The target was a BRO-N domain-containing protein from Nostocaceae.

Target sequence, possibly a single domain of the protein (residues written without a prefix): MSDLSVFVFESQQVRFVGTPEKPEWVAADVCAILEIKNPNDALGSFDEDERGLANVYTPVDDNPQGQEMLTVTEAGLNKHFSLSL

Starting antibody Fv (heavy chain H: and light chain L:, each numbered sequentially): VH: QVQLQQSGPRLVRPSQTLSLTCAISGDSVSKDYTVWSWIRQSPSRGLEWLGRTFYEKTWRNDYAVSVKSRITVNPDTSRNQFTLQLNSVTPEDTALYYCARNQIIVSPDDNNAFDYWGQGTLVTVSS VL: QSALTQPASVSGSPGQSITISCTGTSSDVLTYGFVNWYQQHPDKAPKVLLYEDSKRASGVSSRFSGSKSGNTASLTISGLQAEDQADYHCSSLTGNGGWVFGGGTKLTVL

Predicted starting complex, target first:
Amino acid sequence: MSDLSVFVFESQQVRFVGTPEKPEWVAADVCAILEIKNPNDALGSFDEDERGLANVYTPVDDNPQGQEMLTVTEAGLNKHFSLSL
Amino acid sequence: QVQLQQSGPRLVRPSQTLSLTCAISGDSVSKDYTVWSWIRQSPSRGLEWLGRTFYEKTWRNDYAVSVKSRITVNPDTSRNQFTLQLNSVTPEDTALYYCARNQIIVSPDDNNAFDYWGQGTLVTVSS
Amino acid sequence: QSALTQPASVSGSPGQSITISCTGTSSDVLTYGFVNWYQQHPDKAPKVLLYEDSKRASGVSSRFSGSKSGNTASLTISGLQAEDQADYHCSSLTGNGGWVFGGGTKLTVL
Repeated sequence: MSDLSVFVFESQQVRFVGTPEKPEWVAADVCAILEIKNPNDALGSFDEDERGLANVYTPVDDNPQGQEMLTVTEAGLNKHFSLSL
Repeated sequence: QVQLQQSGPRLVRPSQTLSLTCAISGDSVSKDYTVWSWIRQSPSRGLEWLGRTFYEKTWRNDYAVSVKSRITVNPDTSRNQFTLQLNSVTPEDTALYYCARNQIIVSPDDNNAFDYWGQGTLVTVSS
Repeated sequence: QSALTQPASVSGSPGQSITISCTGTSSDVLTYGFVNWYQQHPDKAPKVLLYEDSKRASGVSSRFSGSKSGNTASLTISGLQAEDQADYHCSSLTGNGGWVFGGGTKLTVL
């Protein structure tokens, strides 16, 4: 998964790192948009299918350089934030 | 406050296994989103990341390609520590070994830098 | 060979500013990635100074600043002080969850 995609919600960017079949978004971006004060508390109760892990990068050859970030799935957004992107 | 305390032998003979322990206080080795690494330093190669263990859904390990065939990093939840095992050592494995902690980014204020390090253990591989 | 190249040494006098570079060995290594900077005094473990190219870690003086232009990151130390004499390392995440470090730069304060 080589490319970073960005969704725009309320004029703010949310990084997409999933596939159309298994959509996932960067948790920090979602929490920032929703102005969640304690992201660790909010995400700590998520089930296994509601979150993931991604190395978020801009593709550079076969050895991308990036940040290691927690993601949320569509299920996590729907259940915990009542949000569809 | 988080502290990482290292222990282990300082002299290892060639072909033997180097074993080090990193004991954690002020945090838990099994804490979600928290990553535990071994990093070594030598005058000729500088700092070199070796491998890690962390819990995310399951226990996970990643190892540097240069040592992948010889390294094991294991958590020990009952003692709140993690270990390094490096098999079949040679004099080129002589280095100052550190354990270190970093985070998976969860909130906007998190970052991936190594924020806590052990005191370092100088391991000499020699006959 | 490391994917990140640093000068082996730099020097400056108290009160001056100095800059330490960190360059990717291929032209795109740092262009699309992030660099962290660590300070290491003799016989001590490294301590994070900057993350995400330019953000200061908690408790780090504003005399330390960072920037990145293309494939080169820079750490600038203004108002040099004797205690700034140390080794400085840049680092970046690899695509396999590992890390690469530059060779390190020894700063001497004259």

All structures and effects on binding described here were computed from predicted complexes, and none was measured.

The first variant carried H:V106Y/H:S107L/H:P108Y. What these swaps did, basically, was reduce predicted binding sharply. All three lay in CDR-H3. In the starting design, H:V106 made a backbone-to-backbone hydrogen bond with target A28 and rested against P39, N40 and L70, while H:S107 touched P39 and H:P108 sat against A28 and A32. The variant could not be placed reliably on the target, so its new contacts were unknown. Three larger side chains may have overfilled a close-fitting site, and losing the proline may have loosened the loop. The starting design remained the incumbent, the best design so far and the base for the next variant.

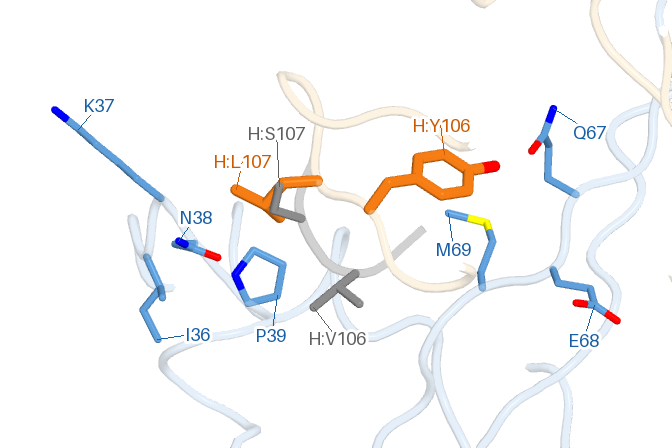
H:V106Y and H:S107L near target K37, N38, P39 and M69, with old side chains in gray, new ones in orange and target residues in blue. In every panel, a dashed line is a polar contact in that particular model; some don't hold up in repeat predictions, and the text doesn't count them.

Next, H:S107T/L:F34W/L:S92Y appeared detrimental to modelled binding. H:S107 had leaned on target P39, L:F34 in CDR-L1 had lain against Q67, and L:S92 in CDR-L3 had only grazed Q65. Each swap added bulk, so crowding was again plausible, but no dependable pose emerged and no single swap could be blamed. The incumbent stayed.

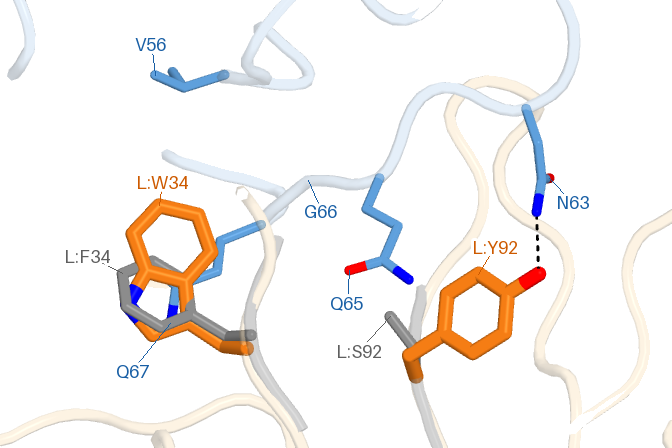
L:F34W and L:S92Y with target V56, N63, Q65, G66 and Q67.

What H:R52T/H:I104V/L:E52Y did to predicted binding was weaken it severely. In the incumbent, H:R52 of CDR-H2 formed a salt bridge with target E68, H:I104 of CDR-H3 nestled among L53, E68, M69 and L70, and L:E52 of CDR-L2 hydrogen-bonded to Q67. Threonine cannot supply arginine's charge, valine offers less hydrophobic surface than isoleucine, and tyrosine replaces a carboxylate with a bulky ring. Any of these could have mattered, though the variant's placement was too uncertain to say. All three were dropped.

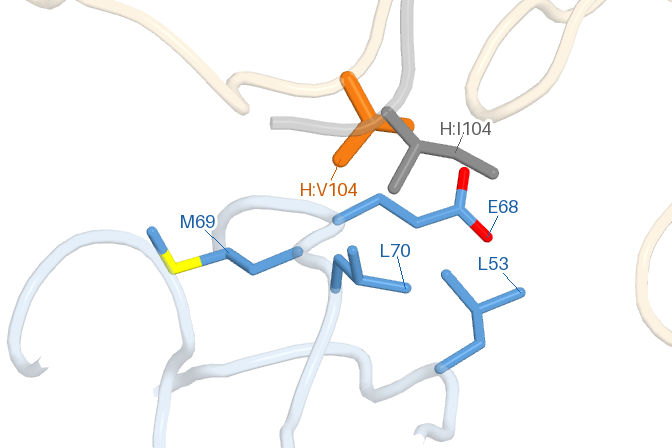
H:I104V, laid onto the earlier design's pose, with target L53, E68, M69 and L70.

What the single swap L:G95E did, basically, was leave computed binding about as it was. This CDR-L3 glycine hydrogen-bonded to target N55 through its backbone. Glutamate preserved that bond, added a backbone-to-backbone hydrogen bond with P64 and settled against the same proline. Extra contacts need not bring a net gain, and here they may have been offset by the cost of drawing a charged group away from water. Glycine was kept.

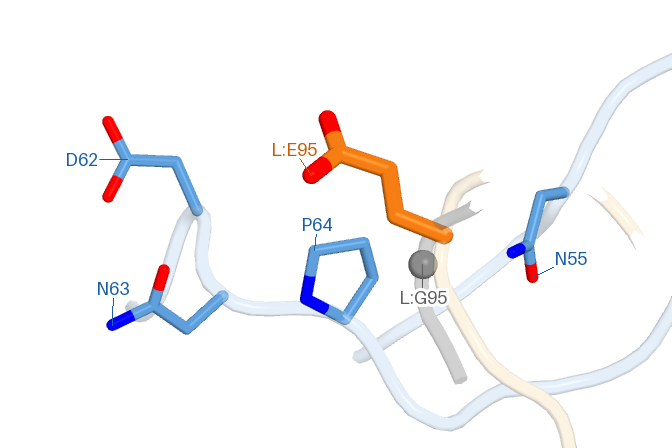
L:G95E with target N55, D62, N63 and P64.

The pair H:V106W/L:V100G appeared harmful to predicted binding, and the model could not settle on a trustworthy complex. Tryptophan was probably too large for the space that H:V106 occupied between target P39, N40 and L70, a reading that also fitted the earlier tyrosine. However, L:V100 in CDR-L3, although it had no consistent target contact, might have supported the antibody's own structure in a way glycine could not. Neither swap was retained.

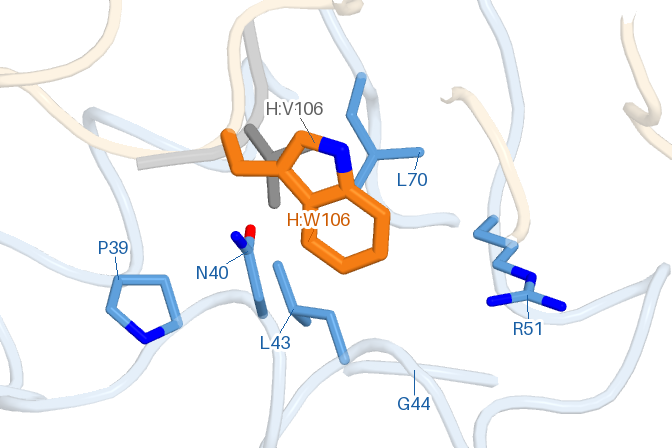
H:V106W with target P39, N40, L43 and L70.

What H:E56R/H:S107A/L:G95L did to binding, by prediction, was weaken it. Beforehand, H:E56 in CDR-H2 touched target L53, H:S107 touched P39, and the backbone of L:G95 bonded to N55. The contacts afterwards could not be established. One possibility was that arginine brought an unwelcome positive charge near target R51, but the other swaps could equally have contributed. The incumbent was unchanged.

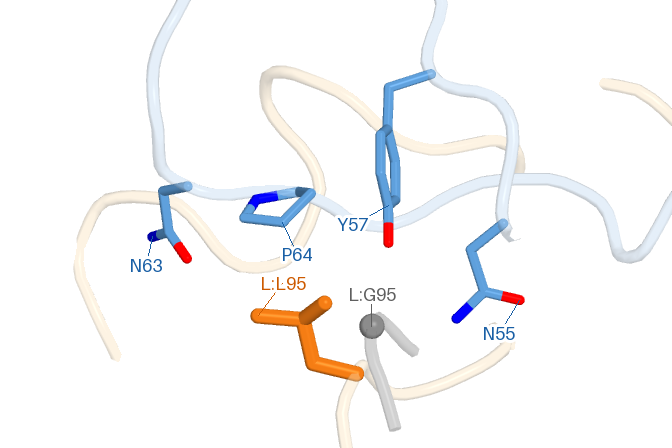
L:G95L with target N55, Y57, N63 and P64.

What H:E56R/H:N112V/L:G33S did, in essence, was cut modelled binding heavily. H:N112 in CDR-H3 had lain against target E68 and hydrogen-bonded to its backbone, something a valine side chain cannot do. L:G33 in CDR-L1 had only brushed Q65, and arginine again replaced the glutamate beside L53. A lost hydrogen bond and charge repulsion were both reasonable suspects, with no reliable structure to confirm either. The starting design still stood.

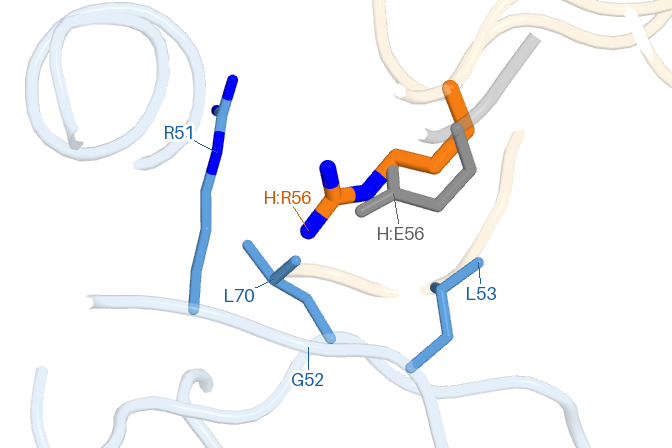
H:E56R with target R51, G52, L53 and L70.

The combination H:D32S/H:E56M/L:L93Y appeared beneficial to predicted binding. In CDR-H1, the salt bridge from H:D32 to target R51 disappeared, and the serine made a hydrogen bond from its backbone to N40. Where H:E56 had touched only L53, methionine lay along R51, G52 and L53, and its backbone bonded to R51. In CDR-L3, tyrosine kept the contacts of L:L93 with Q67 and E68, reached N55 and added a hydrogen bond to E68.

The neighbours adjusted too. H:Y33 came to rest on target L43 and G44 and bonded to the backbone of L43, while H:K57 lost its contact with E48 and its bonds to the backbones of E48 and R51. A flexible nonpolar chain plausibly suited L53 better than a carboxylate had, and tyrosine offered E68 a hydrogen-bond donor, but the credit could not be divided. The variant became the incumbent with all three swaps.

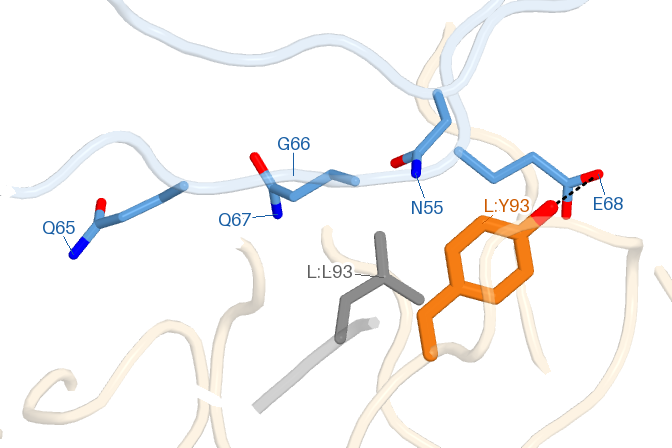
L:L93Y with target N55, Q65, G66, Q67 and E68.

What H:I104Y did to computed binding was weaken it drastically. Because this swap came alone, the loss could be assigned to the position. Isoleucine had fitted among target L53, E68, M69 and L70, a largely hydrophobic patch. With tyrosine, no credible binding arrangement was found, which suggested that the site could not accommodate a long ring with a polar tip. Isoleucine stayed.

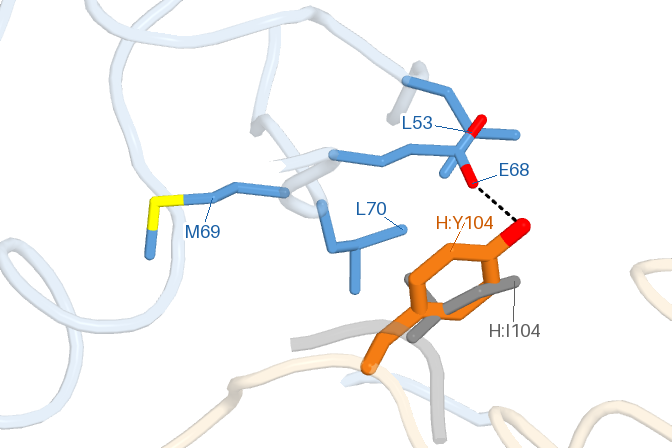
H:I104Y with target L53, E68, M69 and L70.

What H:I104A/L:D53E did, basically, was reduce predicted binding greatly, again leaving the pose unresolved. L:D53 in CDR-L2 had no persistent target contact and its swap conserved charge, so suspicion fell on the alanine, which would cover little of the patch around target L53 and L70. Variants with valine, tyrosine and alanine at H:104 had now all fared far worse, suggesting a need for isoleucine's particular size and shape. The incumbent held.

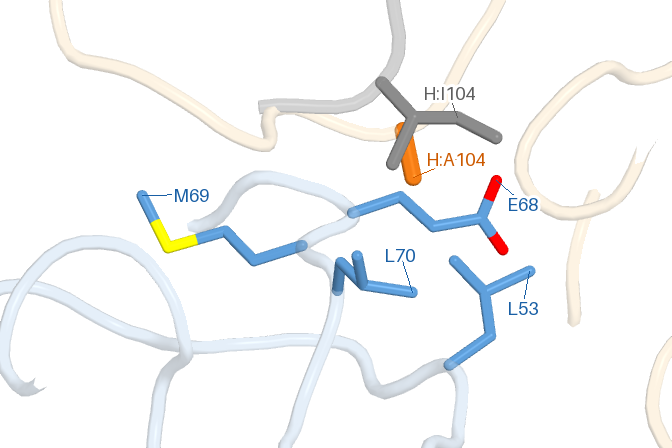
H:I104A with target L53, E68, M69 and L70.

On its own, L:G33L appeared highly beneficial to modelled binding. Glycine had merely skimmed target Q65 and G66, whereas leucine packed against G66. Nearby, L:T31 gained contact with N63. Farther away, H:K57 met S45 and D47, while H:M56 lost contact with G52 and H:I104 with E68 and M69. Leucine may have filled a gap, or changed how the loop and the whole Fv were seated, since the local contact seemed modest for so large a gain. This variant became the incumbent.

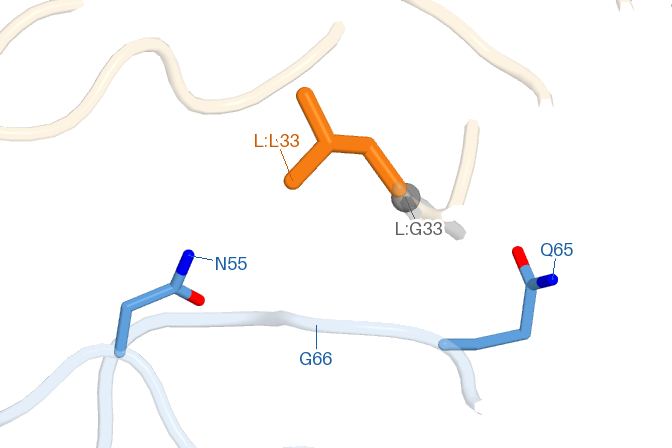
L:G33L with target N55, Q65 and G66.

What H:S107G/L:Y32N did to predicted binding was strengthen it. In CDR-L1, L:Y32 had rested on target N63 and P64. Asparagine traded that packing for a hydrogen bond to the backbone of P64 and kept the backbone-to-backbone bond with G66. The backbone of L:L33 also gained a bond to Q65, while L:T31 left N63. In CDR-H3, glycine only grazed A28 and P39, where serine had packed against P39. Either the new polar bonds or a more pliable heavy-chain loop could have accounted for the gain. Both swaps entered the incumbent.

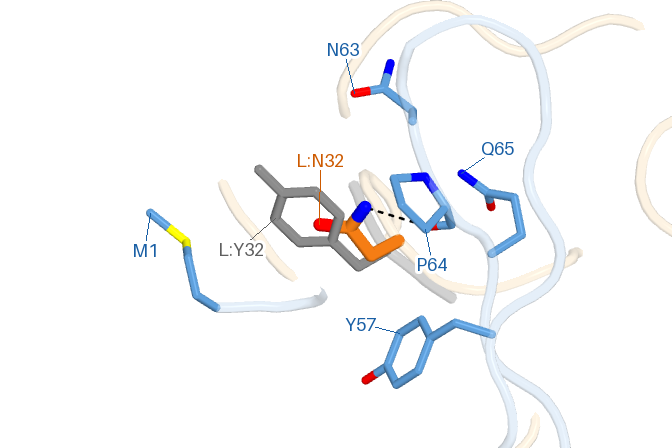
L:Y32N with target M1, Y57, N63, P64 and Q65.

What L:N32Y/L:L33G/L:D53N did, basically, was leave expected binding much as it was. The restored tyrosine lay against target M1, N63 and P64 and kept the backbone bond with G66, but lacked asparagine's bond to P64. The restored glycine lost the bond to Q65, and position L:53 scarcely reached Q65 before or after. Meanwhile H:I104 regained M69, H:I105 gained a backbone bond with E68, and L:T31 returned to N63. These gains may have compensated, but the contacts did not fully explain why undoing L:G33L cost so little. The value of leucine seemed to depend on its surroundings. The incumbent kept L:N32, L:L33 and L:D53.

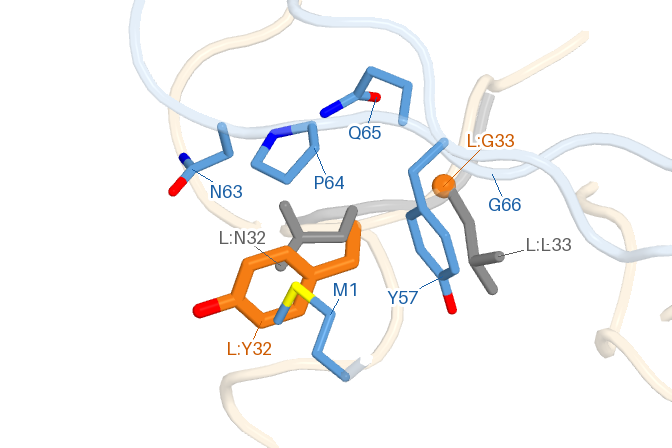
L:N32Y and L:L33G with target M1, N63, P64, Q65 and G66.

The set H:S32L/H:F54Y/H:K57A appeared detrimental to computed binding. Leucine packed against target G44, which serine had hardly reached, and tyrosine at H:54 in CDR-H2 sat on L53 just as phenylalanine had. H:K57 had by now formed a salt bridge with D47, and alanine exchanged this for simple contact with E48. H:M56 also lost its backbone bond to R51, while H:Y33 left G44, touched N40 and bonded to R51. The missing salt bridge was a likely cause, though it was not tested alone. The swaps were discarded.

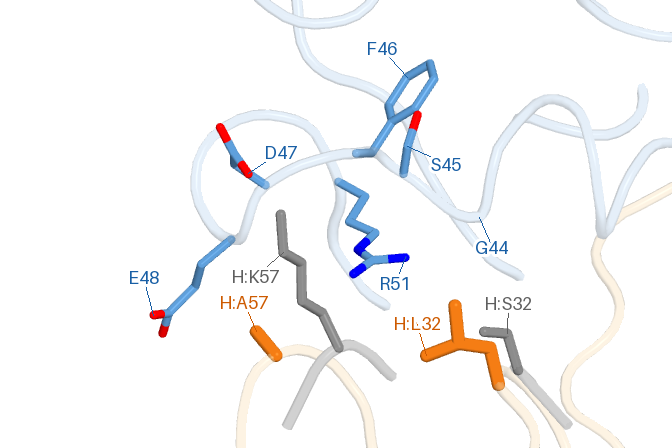
H:K57A and H:S32L with target G44, S45, D47, E48 and R51.

What L:F34Y did to predicted binding was leave it essentially as it stood. In the incumbent, phenylalanine touched target T58, V60, Q65 and Q67. Tyrosine retained the glutamines, lost T58 and V60, and showed no new hydrogen bond. An aromatic ring against Q65 and Q67 was perhaps sufficient, with the hydroxyl offering no advantage. Phenylalanine was kept.

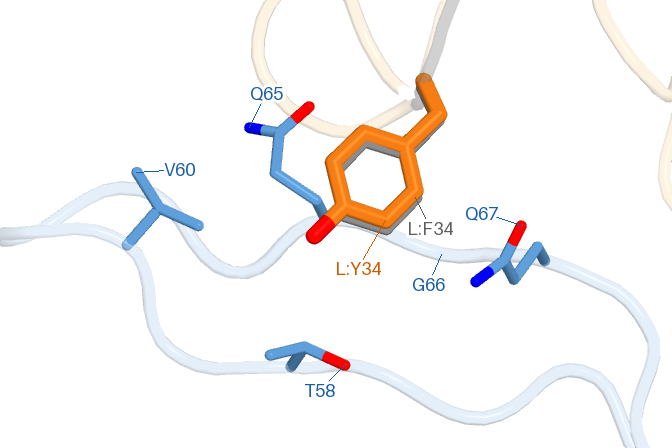
L:F34Y with target T58, V60, Q65, G66 and Q67.

The best design overall was therefore the twelfth variant, which had accumulated H:D32S/H:E56M/H:S107G/L:Y32N/L:G33L/L:L93Y. It was predicted to bind far better than the starting design, and its interface was modelled with confidence.

Final sequence: VH: QVQLQQSGPRLVRPSQTLSLTCAISGDSVSKSYTVWSWIRQSPSRGLEWLGRTFYMKTWRNDYAVSVKSRITVNPDTSRNQFTLQLNSVTPEDTALYYCARNQIIVGPDDNNAFDYWGQGTLVTVSS VL: QSALTQPASVSGSPGQSITISCTGTSSDVLTNLFVNWYQQHPDKAPKVLLYEDSKRASGVSSRFSGSKSGNTASLTISGLQAEDQADYHCSSYTGNGGWVFGGGTKLTVL

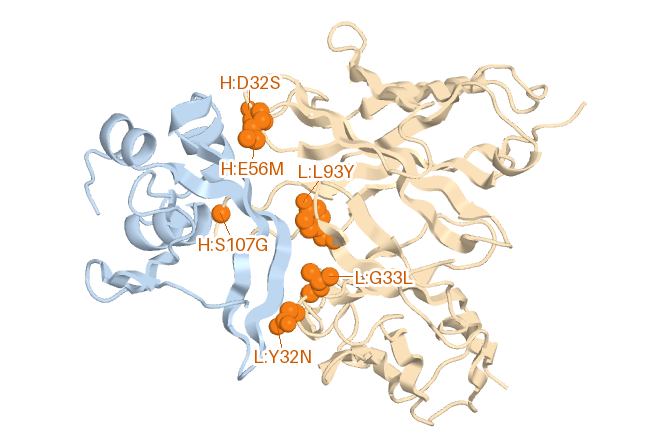
The whole final complex, with the target in pale blue, the binder in pale orange and side chains that differ from the start as orange spheres.

Taken together, the predictions favored a compact hydrophobic CDR-H3. H:I104 covered target L53 and L70, H:I105 lay against Q67 and M69, H:V106 met P39, L43 and L70, and H:P108 sat on A28 and A32, with backbone hydrogen bonds tying the loop to L70 and A28. Isoleucine at H:104 was the best-supported preference. Around this core, the favored design placed aromatic or nonpolar side chains, with H:Y33 against L43 and G44 and both H:F54 and H:M56 against L53. Its positive residues H:R52 and H:K57 paired with E68 and D47, respectively.

On the light chain, the predictions favored hydrogen bonding and packing along target P64 to E68. L:T31, L:N32 and L:L33 bonded to P64, Q65 and G66 between them, largely through their backbones, while framework L:K68 bonded to Q65, L:E52 to Q67 and L:Y93 to E68. Either phenylalanine or tyrosine served at L:34. Leucine at L:33 gave the only gain traced to a single swap, although it proved dispensable in another combination.

The predictions argued against enlarging or shrinking H:I104. On the less direct evidence of combined swaps, they also disfavored added bulk at H:106 to H:108, arginine at H:56, and removal of the charged or hydrogen-bonding side chains of H:R52, H:K57, H:N112 and L:E52.